# Substitutions in an antibody Fv against the UPF0102 protein DNJ96_06500

The target was DNJ96_06500, a UPF0102 family protein from Gammaproteobacteria.

Target sequence: MNDDRRQDSGRAAEARALAFLSAKGLRLLARNWSCRSGEIDLVMLDGGTVVFVEVRYRKHSAWGGALESIDARKRQKLIRTAQFFLLKEQRWSNHPCRFDVIAMDSEQEINWLRNAFDG

Starting Fv: VH: EVQLVESGGDLVKPGGSLKLSCAASGFTFSDYMMSWVRQTPDKRLEWVATIGQSGYQSYYPDTVKGRFTISRDNAKNTLYLQMSSLKSEDTAMYYCTRNGENEDGDNVQMAYWGQGTSVTVSS VL: NIMMTQSPSSLAVSAGEKVTMNCKSSQSLYESVFNENFLAWYQQKPGQSPKLLIYWASNRYSGVPDRFTGSGSGTDFTLTISSVQTEDLAVYYCHQDLGVPPYTFGGGTKLEIK

Co-folded model of the target and the binder:
């Protein structure tokens, strides 16, 4: 079942990203947080900053790799979804925030891009 | 053209189980949060369940929590509602729904509704 | 949960008349971050599925005639039909959707044409 294995790889990538960021001192606030505008893979706390994390994984390195920039439509969805998170989770609504990307490839290297785009 | 087609409604006895399906087409299914909304015989509309885009997050009102499970198969473009411990008050027309989009591409409230599938719970 | 209360429960008017119906929410639906009221109006004609008329309190959805106008903010909202047509026979529901569940609907206003 290739679809099951692909889905398992995505969940495994998220788990690895969470473990990596936790080891860097970030605390998990939410996982797979969703609303009608989109879904955020991980929401973390870095000191006083709320960090919205997109986890990207390519099983086989394609041209451009996992560090490709996020297109404008995907950024818009992530920004809107983050706005709904802050609306619903009012404890965090006055905290600074940023968007990060955790990129992984088939060789299991983790690349952490802080402030991948402005919200 | 966005299409949502519900199926699986039936007559069942109290305490029974039933699984509803919604076949989606005309859009990228995995991009959208999906919901089930039911309409009872007195014409009231009630939200029943919502599931996030990847299928990891789901939401329920207290009236069905623990008895109903929403799920999705993004490879098959299909939304499901597994209902168990059915009660007479679960009798309704069940609609599959998706949010709309305005001209600026913003997600707005539910604009796409299937024709519904009828569930009757009676002895 | 946010309670949604509609009034009147039913009304009957002649074609061409102006119709106003109301919806109250138990909590404000206005969000300053978005500068929007998260309130929608639905029309359900006999034998049909609900149809979105108004999103974000005052915006007509695609294909909705100009005679339908949504207004109000916070907790008080109004749907107005400026000149009722015979095809407007329906039940009208208000609905709150703050972007995440829970969602709630009003009890409906049944519009009949004399």
């Amino acid at each position: 079942m290739n679809d099951d294995r692909r889905q398992d790889s995505g969940r495994a990538a998220e788990a690895r990203a969470l473990a990596f960021l936790s080891a860097k001192g970030l605390r998990l606030l939410a996982r797979n947080w969703s609303c009608r505008s989109g879904e955020i893979d991980l929401v973390m706390l870095d000191g006083g900053t709320v960090v919205f994390v997109e986890v990207r994984y390519r099983k086989h390195s394609a041209w451009g790799g996992a560090l490709e920039s996020i297109d404008a439509r995907k950024r818009q969805k992530l920004i809107r979804t983050a706005q709904f998170f802050l609306l619903k989770e009012q404890r965090w609504s006055n905290h600074p925030c940023r968007f990060d990307v955790i990129a992984m490839d088939s060789e299991q290297e983790i690349n952490w891009l802080r402030n991948a785009f402005d919200g | 053209e966005v299409q949502l087609v519900e199926s699986g409604g039936d007559l069942v006895k109290p305490g029974g189980s039933l699984k509803l399906s919604c076949a989606a087409s005309g859009f990228t299914f995995s991009d959208y949060m999906m919901s089930w909304v039911r309409q009872t015989p007195d014409k009231r509309l009630e939200w029943v369940a919502t599931i996030g885009q990847s299928g990891y997050q789901s939401y329920y009102p207290d009236t069905v929590k623990g008895r109903f499970t929403i799920s999705r198969d993004n490879a098959k473009n299909t939304l499901y509602l597994q209902m168990s411990s059915l009660k007479s008050e679960d009798t309704a027309m069940y609609y599959c729904t998706r949010n709309g989009e305005n001209e600026d591409g913003d997600n707005v409230q539910m604009a796409y509704w299937g024709q519904g599938t009828s569930v009757t719970v009676s002895s | 949960n946010i309670m949604m209360t509609q009034s009147p429960s039913s009304l009957a008017v002649s074609a061409g008349e102006k119709v106003t119906m109301n919806c109250k929410s138990s909590q404000s639906l206005y969000e300053s971050v978005f500068n929007e009221n998260f309130l929608a109006w639905y029309q359900q004609k006999p034998g049909q599925s609900p149809k979105l008329l108004i999103y974000w309190a005052s915006n007509r959805y695609s294909g909705v005639p100009d005679r339908f106008t949504g207004s109000g903010s916070g907790t008080d909202f109004t749907l107005t039909i400026s000149s009722v047509q015979t095809e407007d026979l329906a039940v009208y529901y208000c609905h709150q959707d703050l972007g995440v569940p829970p969602y709630t609907f009003g009890g409906g206003t049944k519009l009949e044409i004399k």

The site centred on two target strands and their connecting loop, W33 to E39, and on a helical face bearing basic K77, R80 and K88 beside hydrophobic F84 and L87. Binder residues are prefixed HC (heavy chain) or LC (light chain) and numbered sequentially along each chain; target residues have no prefix. All structures and binding outcomes were computed, and none were measured. Each variant was built on and compared with the best design so far, called the parent.

## HC Y59M and LC D97E

Combining HC Y59M with LC D97E was predicted to impair binding severely. In the parent, HC Y59 in CDR-H2 hydrogen-bonded to the S34 backbone, while LC D97 in CDR-L3 held R36 through a salt bridge and a backbone hydrogen bond. The variant could not be placed reliably on the target. Methionine lacks the tyrosine hydroxyl and glutamate extends the charge further out, so either change may have been responsible.

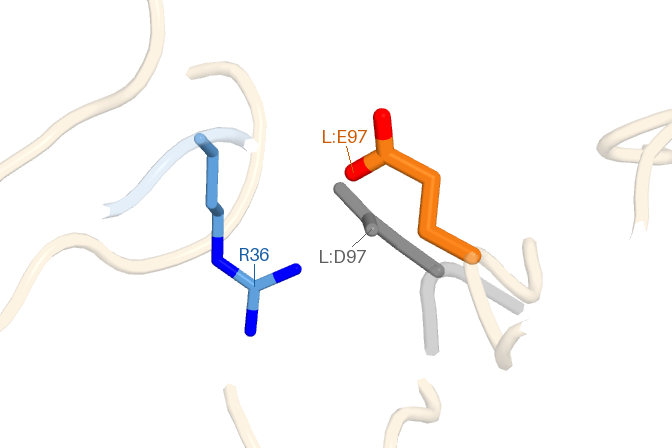
LC D97E near target R36, overlaid on the parent's pose, with the old side chain gray, the new one orange and the target blue. Dashes in these pictures mark polar contacts in a single prediction; the description keeps to bonds found in a majority of the models.

## HC Y56S and HC N107D

HC Y56S with HC N107D was expected to leave affinity about unchanged, and the parent was kept. In CDR-H2, serine preserved the tyrosine's contact with N32 but lost R11. In CDR-H3, aspartate still lay against R36 and S37 and added a salt bridge to K77, while HC Q53 and HC S54 gained contacts with E39. These gains and losses may have cancelled.

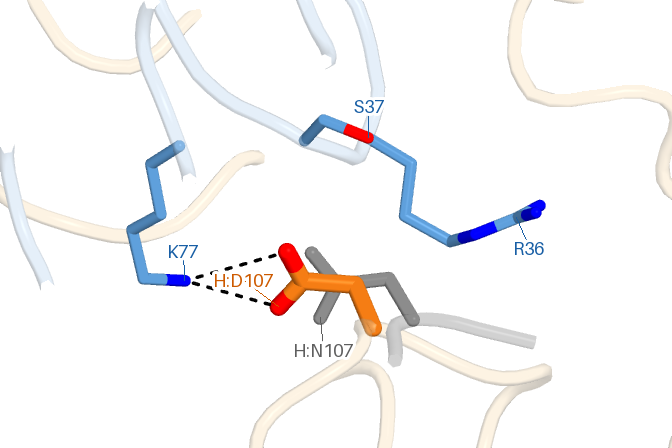
HC N107D with target R36, S37 and K77.

## HC E101A and LC P102L

The pair HC E101A and LC P102L was predicted to destabilize the complex greatly. HC E101 in CDR-H3 had no consistent target contact, and LC P102 in CDR-L3 only grazed K88, so direct contacts did not explain the result. No dependable binding mode emerged. Removing an acid near a basic surface, or a proline that shaped its loop, could have mattered.

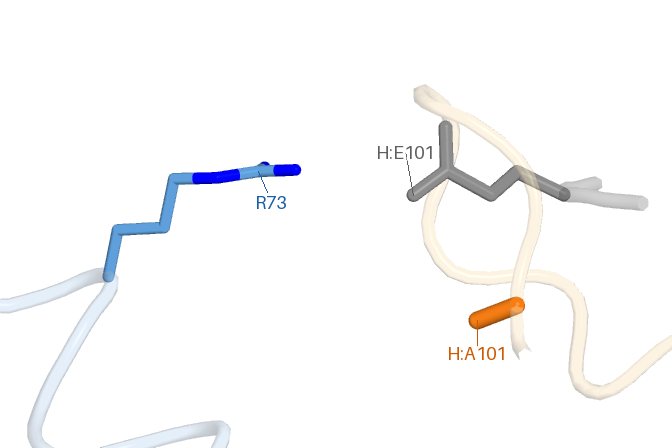
HC E101A near target R73, overlaid on the parent's pose.

## HC S54R and HC Y56F

Together, HC S54R and HC Y56F were expected to reduce affinity. In the parent's CDR-H2, HC S54 hydrogen-bonded to E39 and HC Y56 rested against R11 and N32. The variant's contacts were uncertain. Arginine may have been too bulky for the serine's place, although loss of the tyrosine hydroxyl could also have contributed.

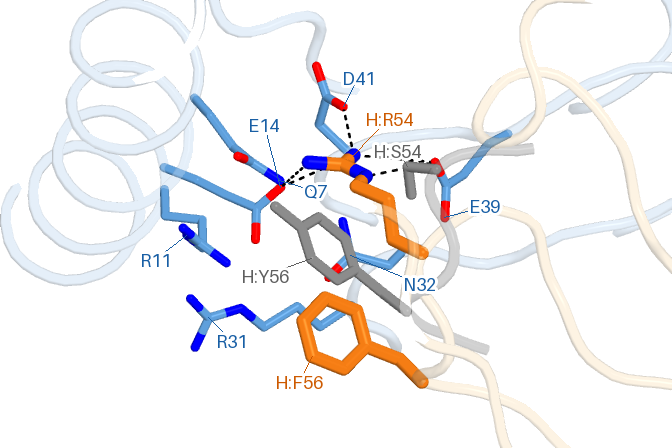
HC S54R and HC Y56F among target residues including R11, N32 and E39.

## HC M33L and LC E31L

HC M33L with LC E31L was predicted to improve binding, and this variant became the parent. In CDR-H1, leucine kept the methionine's packing against C35 and R36 but gave up S34. In CDR-L1, LC L31 contacted L87, as the glutamate had. Hydrogen bonds from HC Q53 to G38 and from LC D97 to R36 were lost. A nonpolar partner probably suited L87 better than a carboxylate, but neither substitution was tested alone.

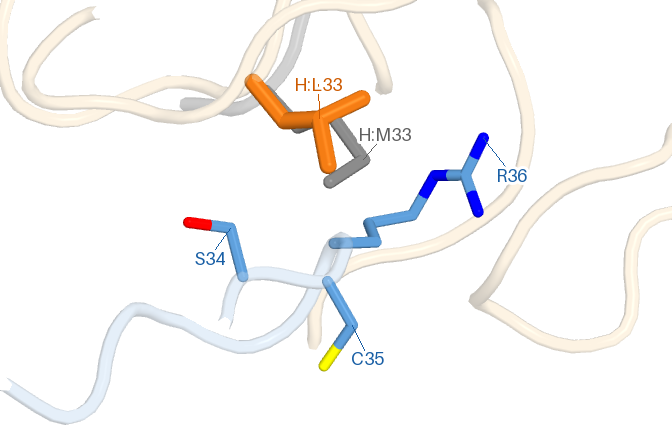
HC M33L with target S34, C35 and R36.

## HC Y56E and LC L98A

Introducing HC Y56E and LC L98A was expected to reduce affinity sharply. HC Y56 had lain against R11 and N32, whereas LC L98 in CDR-L3 made only marginal contact with F84. The variant had no well-defined position on the target. Glutamate may have been a poor replacement for the ring's packing surface, and alanine may have weakened support for CDR-L3.

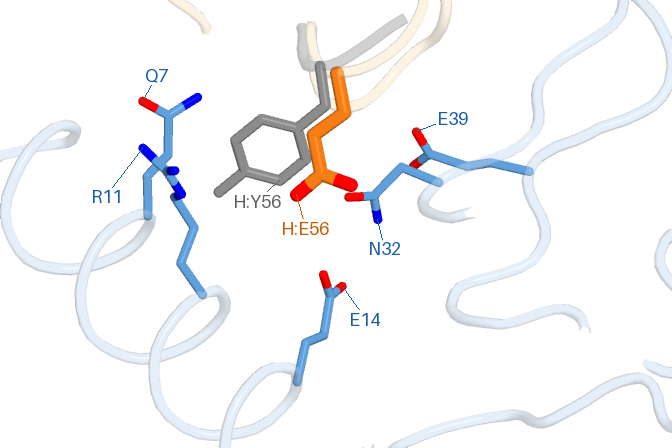
HC Y56E near target R11, E14, N32 and E39, overlaid on the parent's pose.

## HC Q53L and LC G99R

HC Q53L and LC G99R were jointly predicted to destabilize the complex strongly. HC Q53 in CDR-H2 had hydrogen-bonded to the C35 backbone and touched G38, and LC G99 in CDR-L3 had bonded backbone to backbone with R36. The new contacts could not be assigned. A leucine side chain cannot hydrogen-bond, and arginine may have crowded or repelled R36.

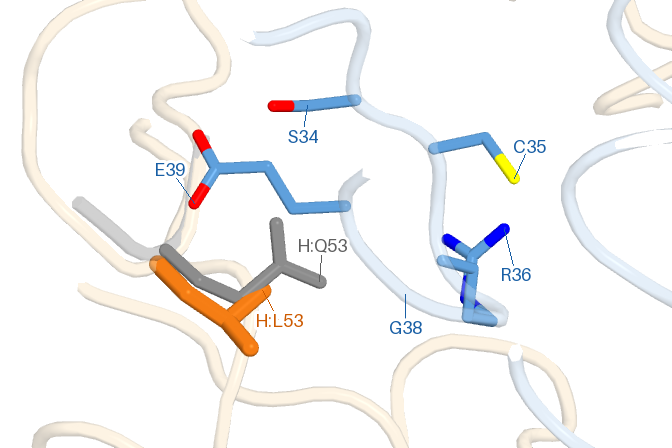
HC Q53L near target C35, R36 and G38, overlaid on the parent's pose.

## HC V108I and LC L31Y

With HC V108I and LC L31Y, predicted binding stayed much the same, and neither was retained. HC V108 in CDR-H3 had made a backbone hydrogen bond to R36, which the isoleucine only brushed. Tyrosine took over the leucine's contact with L87, suggesting that this CDR-L1 position could accommodate a ring.

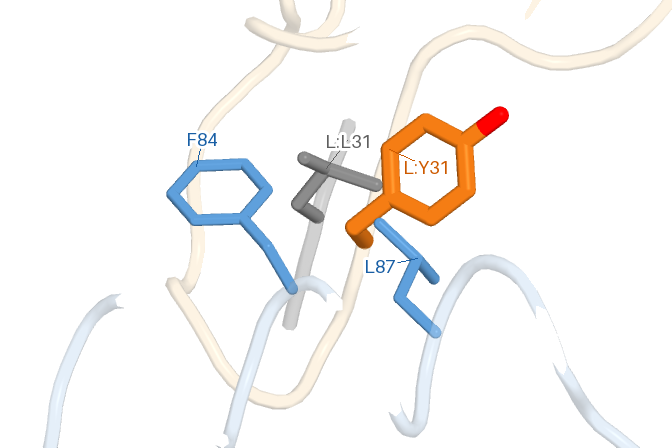
LC L31Y with target F84 and L87.

## HC Q57R

HC Q57R was predicted to have little effect on the stability of the complex and was not carried forward. The CDR-H2 glutamine had only skimmed R31, N32 and S34. Arginine hydrogen-bonded to the R31 and N32 backbones and lay against W33, and HC Q53 gained a backbone hydrogen bond to E39. Why these additions brought no benefit was unclear.

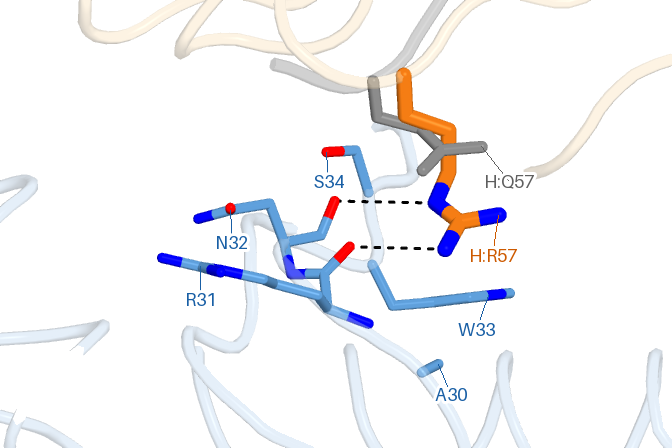
HC Q57R beside target residues A30 to S34.

## HC Y56S

On its own, HC Y56S was predicted to impair binding. Serine still touched N32 and now hydrogen-bonded to it, but the R11 contact disappeared, as did the packing of LC V100 against W33. The ring apparently offered more than the new hydrogen bond. HC N107D may have masked this cost earlier, although that variant had a different parent.

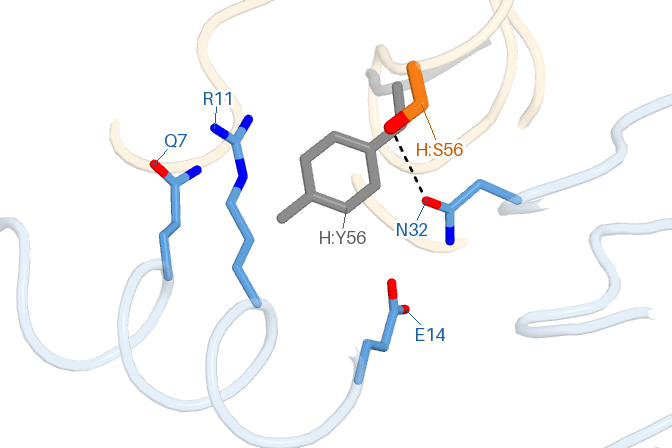
HC Y56S with target Q7, R11, E14 and N32.

## HC S54N

The single substitution HC S54N was expected to reduce affinity substantially. Serine had hydrogen-bonded to E39 through both its backbone and its side chain, and asparagine yielded no trustworthy pose. Along with the earlier arginine variant, this suggested that the position needed a small side chain and that polarity alone was insufficient.

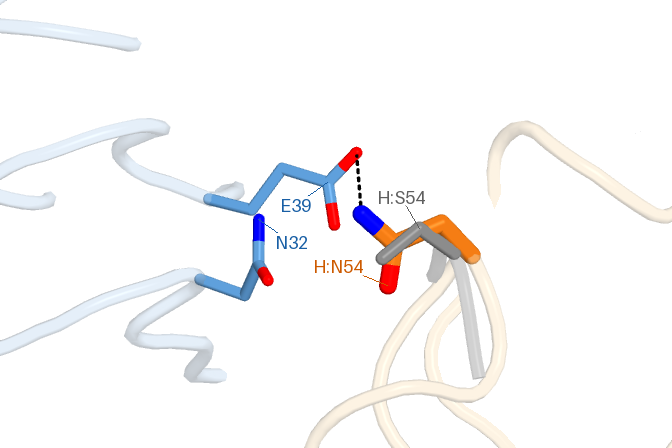
HC S54N with target N32 and E39.

## HC Y59L and HC N107S

Pairing HC Y59L with HC N107S was predicted to impair binding markedly. HC Y59 had hydrogen-bonded to the S34 backbone, and HC N107 had both packed against R36 and bonded to its backbone. The variant's placement was unresolved, but leucine has no hydroxyl and serine may have been too short. Both replacements of HC Y59 accompanied large predicted losses, though neither was isolated.

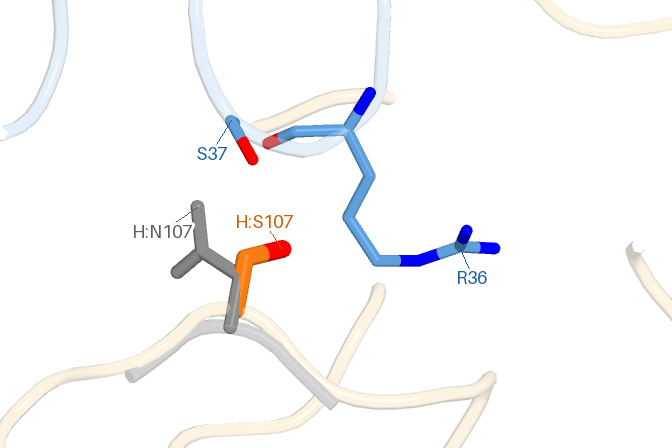
HC N107S near target R36 and S37, overlaid on the parent's pose.

## HC D106L and HC Q109M

The CDR-H3 substitutions HC D106L and HC Q109M were predicted to stabilize the complex, and both were carried forward. Leucine exchanged the aspartate's salt bridge to R80 for packing against Q76 and R80. HC M109, like the glutamine, scarcely reached R36. Salt bridges appeared between HC E101 and K77 and between LC E36 and R80, and HC N107 bonded to the S37 backbone. Meanwhile, LC L31 lost contact with L87, and LC P101 lost its backbone hydrogen bond to K88. The benefit may have come from covering the aliphatic parts of the helical side chains while other acids paired with the charges, but the two substitutions were not separated.

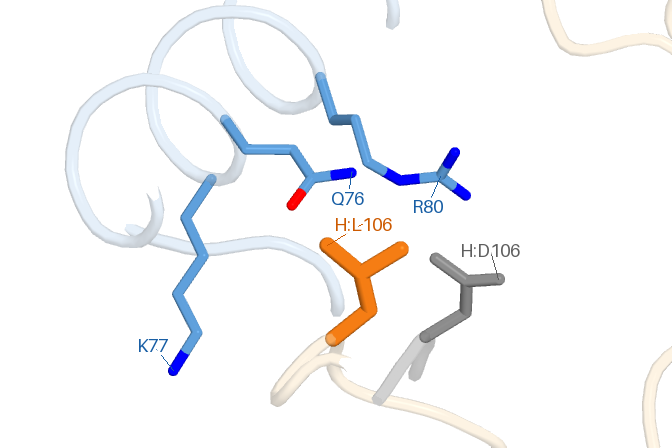
HC D106L with target Q76, K77 and R80.

## LC F38E

LC F38E was expected to enhance affinity and gave the new parent. This CDR-L1 position switched from packing against F84 to a salt bridge with R36. LC L31 picked up F84 and L87, and LC D97 regained its backbone hydrogen bond to R36. Contacts of HC L33 with R36, HC N107 with S37 and LC W56 with R80 were lost. An added acid beside R36 plausibly helped, with LC L31 taking over the ring's hydrophobic role.

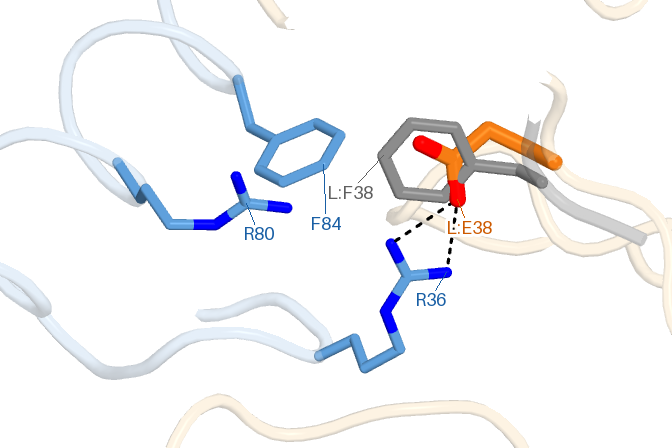
LC F38E with target R36, R80 and F84.

## LC E38V and LC V100F

LC E38V with LC V100F was predicted to destabilize the complex severely. LC V38 lost the R36 salt bridge and found no consistent partner. In CDR-L3, LC F100 kept the K88 contact but lay against F84 in place of W33. HC L33 regained contact with R36. Loss of the charge pair was a likely cause, although the bulkier phenylalanine could have contributed.

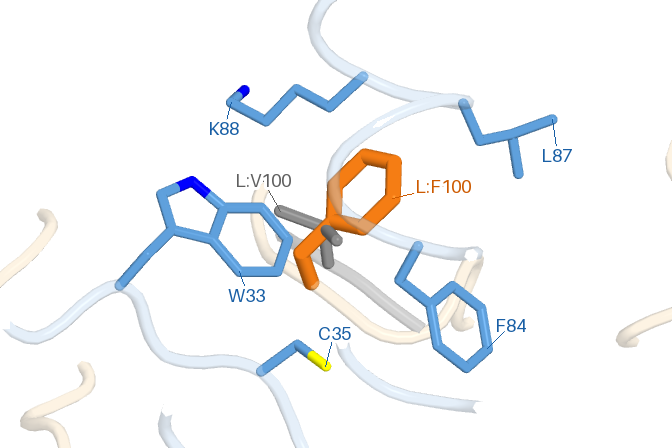
LC V100F with target W33, C35, F84, L87 and K88.

## The resulting design

The best design carried HC M33L, HC D106L, HC Q109M, LC E31L and LC F38E. It was predicted to bind far better than the starting Fv, and its interface was modelled with confidence.

Final Fv: VH: EVQLVESGGDLVKPGGSLKLSCAASGFTFSDYLMSWVRQTPDKRLEWVATIGQSGYQSYYPDTVKGRFTISRDNAKNTLYLQMSSLKSEDTAMYYCTRNGENEDGLNVMMAYWGQGTSVTVSS VL: NIMMTQSPSSLAVSAGEKVTMNCKSSQSLYLSVFNENELAWYQQKPGQSPKLLIYWASNRYSGVPDRFTGSGSGTDFTLTISSVQTEDLAVYYCHQDLGVPPYTFGGGTKLEIK

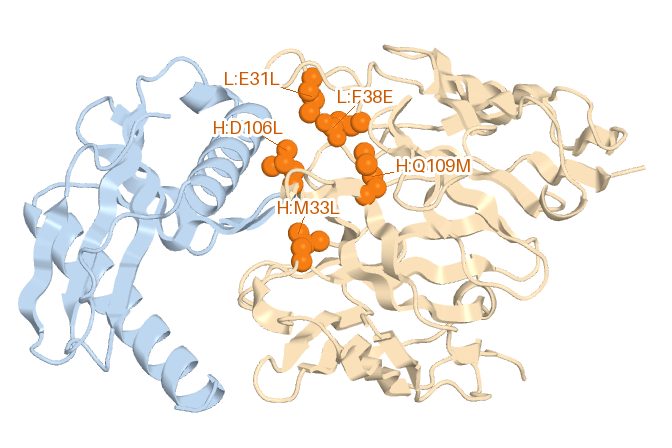
The final complex, with the target pale blue, the binder pale orange and the substituted side chains as orange spheres.

## What the target wanted from a binder

The predictions favored surrounding R36 with acids at LC E38 and LC D97, supported by hydrogen bonds from LC G99 and HC N107. Along the strands, they favored a small serine at HC 54 facing E39, hydrogen-bonding side chains at HC Q53 and HC Y59, tyrosine at HC 56 against N32, and leucine at HC 33 against C35. On the helix, the preferred design combined nonpolar packing by HC L106, LC L31, LC V33 and LC F34 with salt bridges from HC E101 to K77 and from LC E36 to R80.

The clearest changes to avoid were enlarging HC S54 and shrinking HC Y56 to serine. Paired substitutions also argued, less directly, against aliphatic replacements for HC Q53, HC Y59 or LC E38, a longer acid at LC D97, and added bulk at LC G99 or LC V100.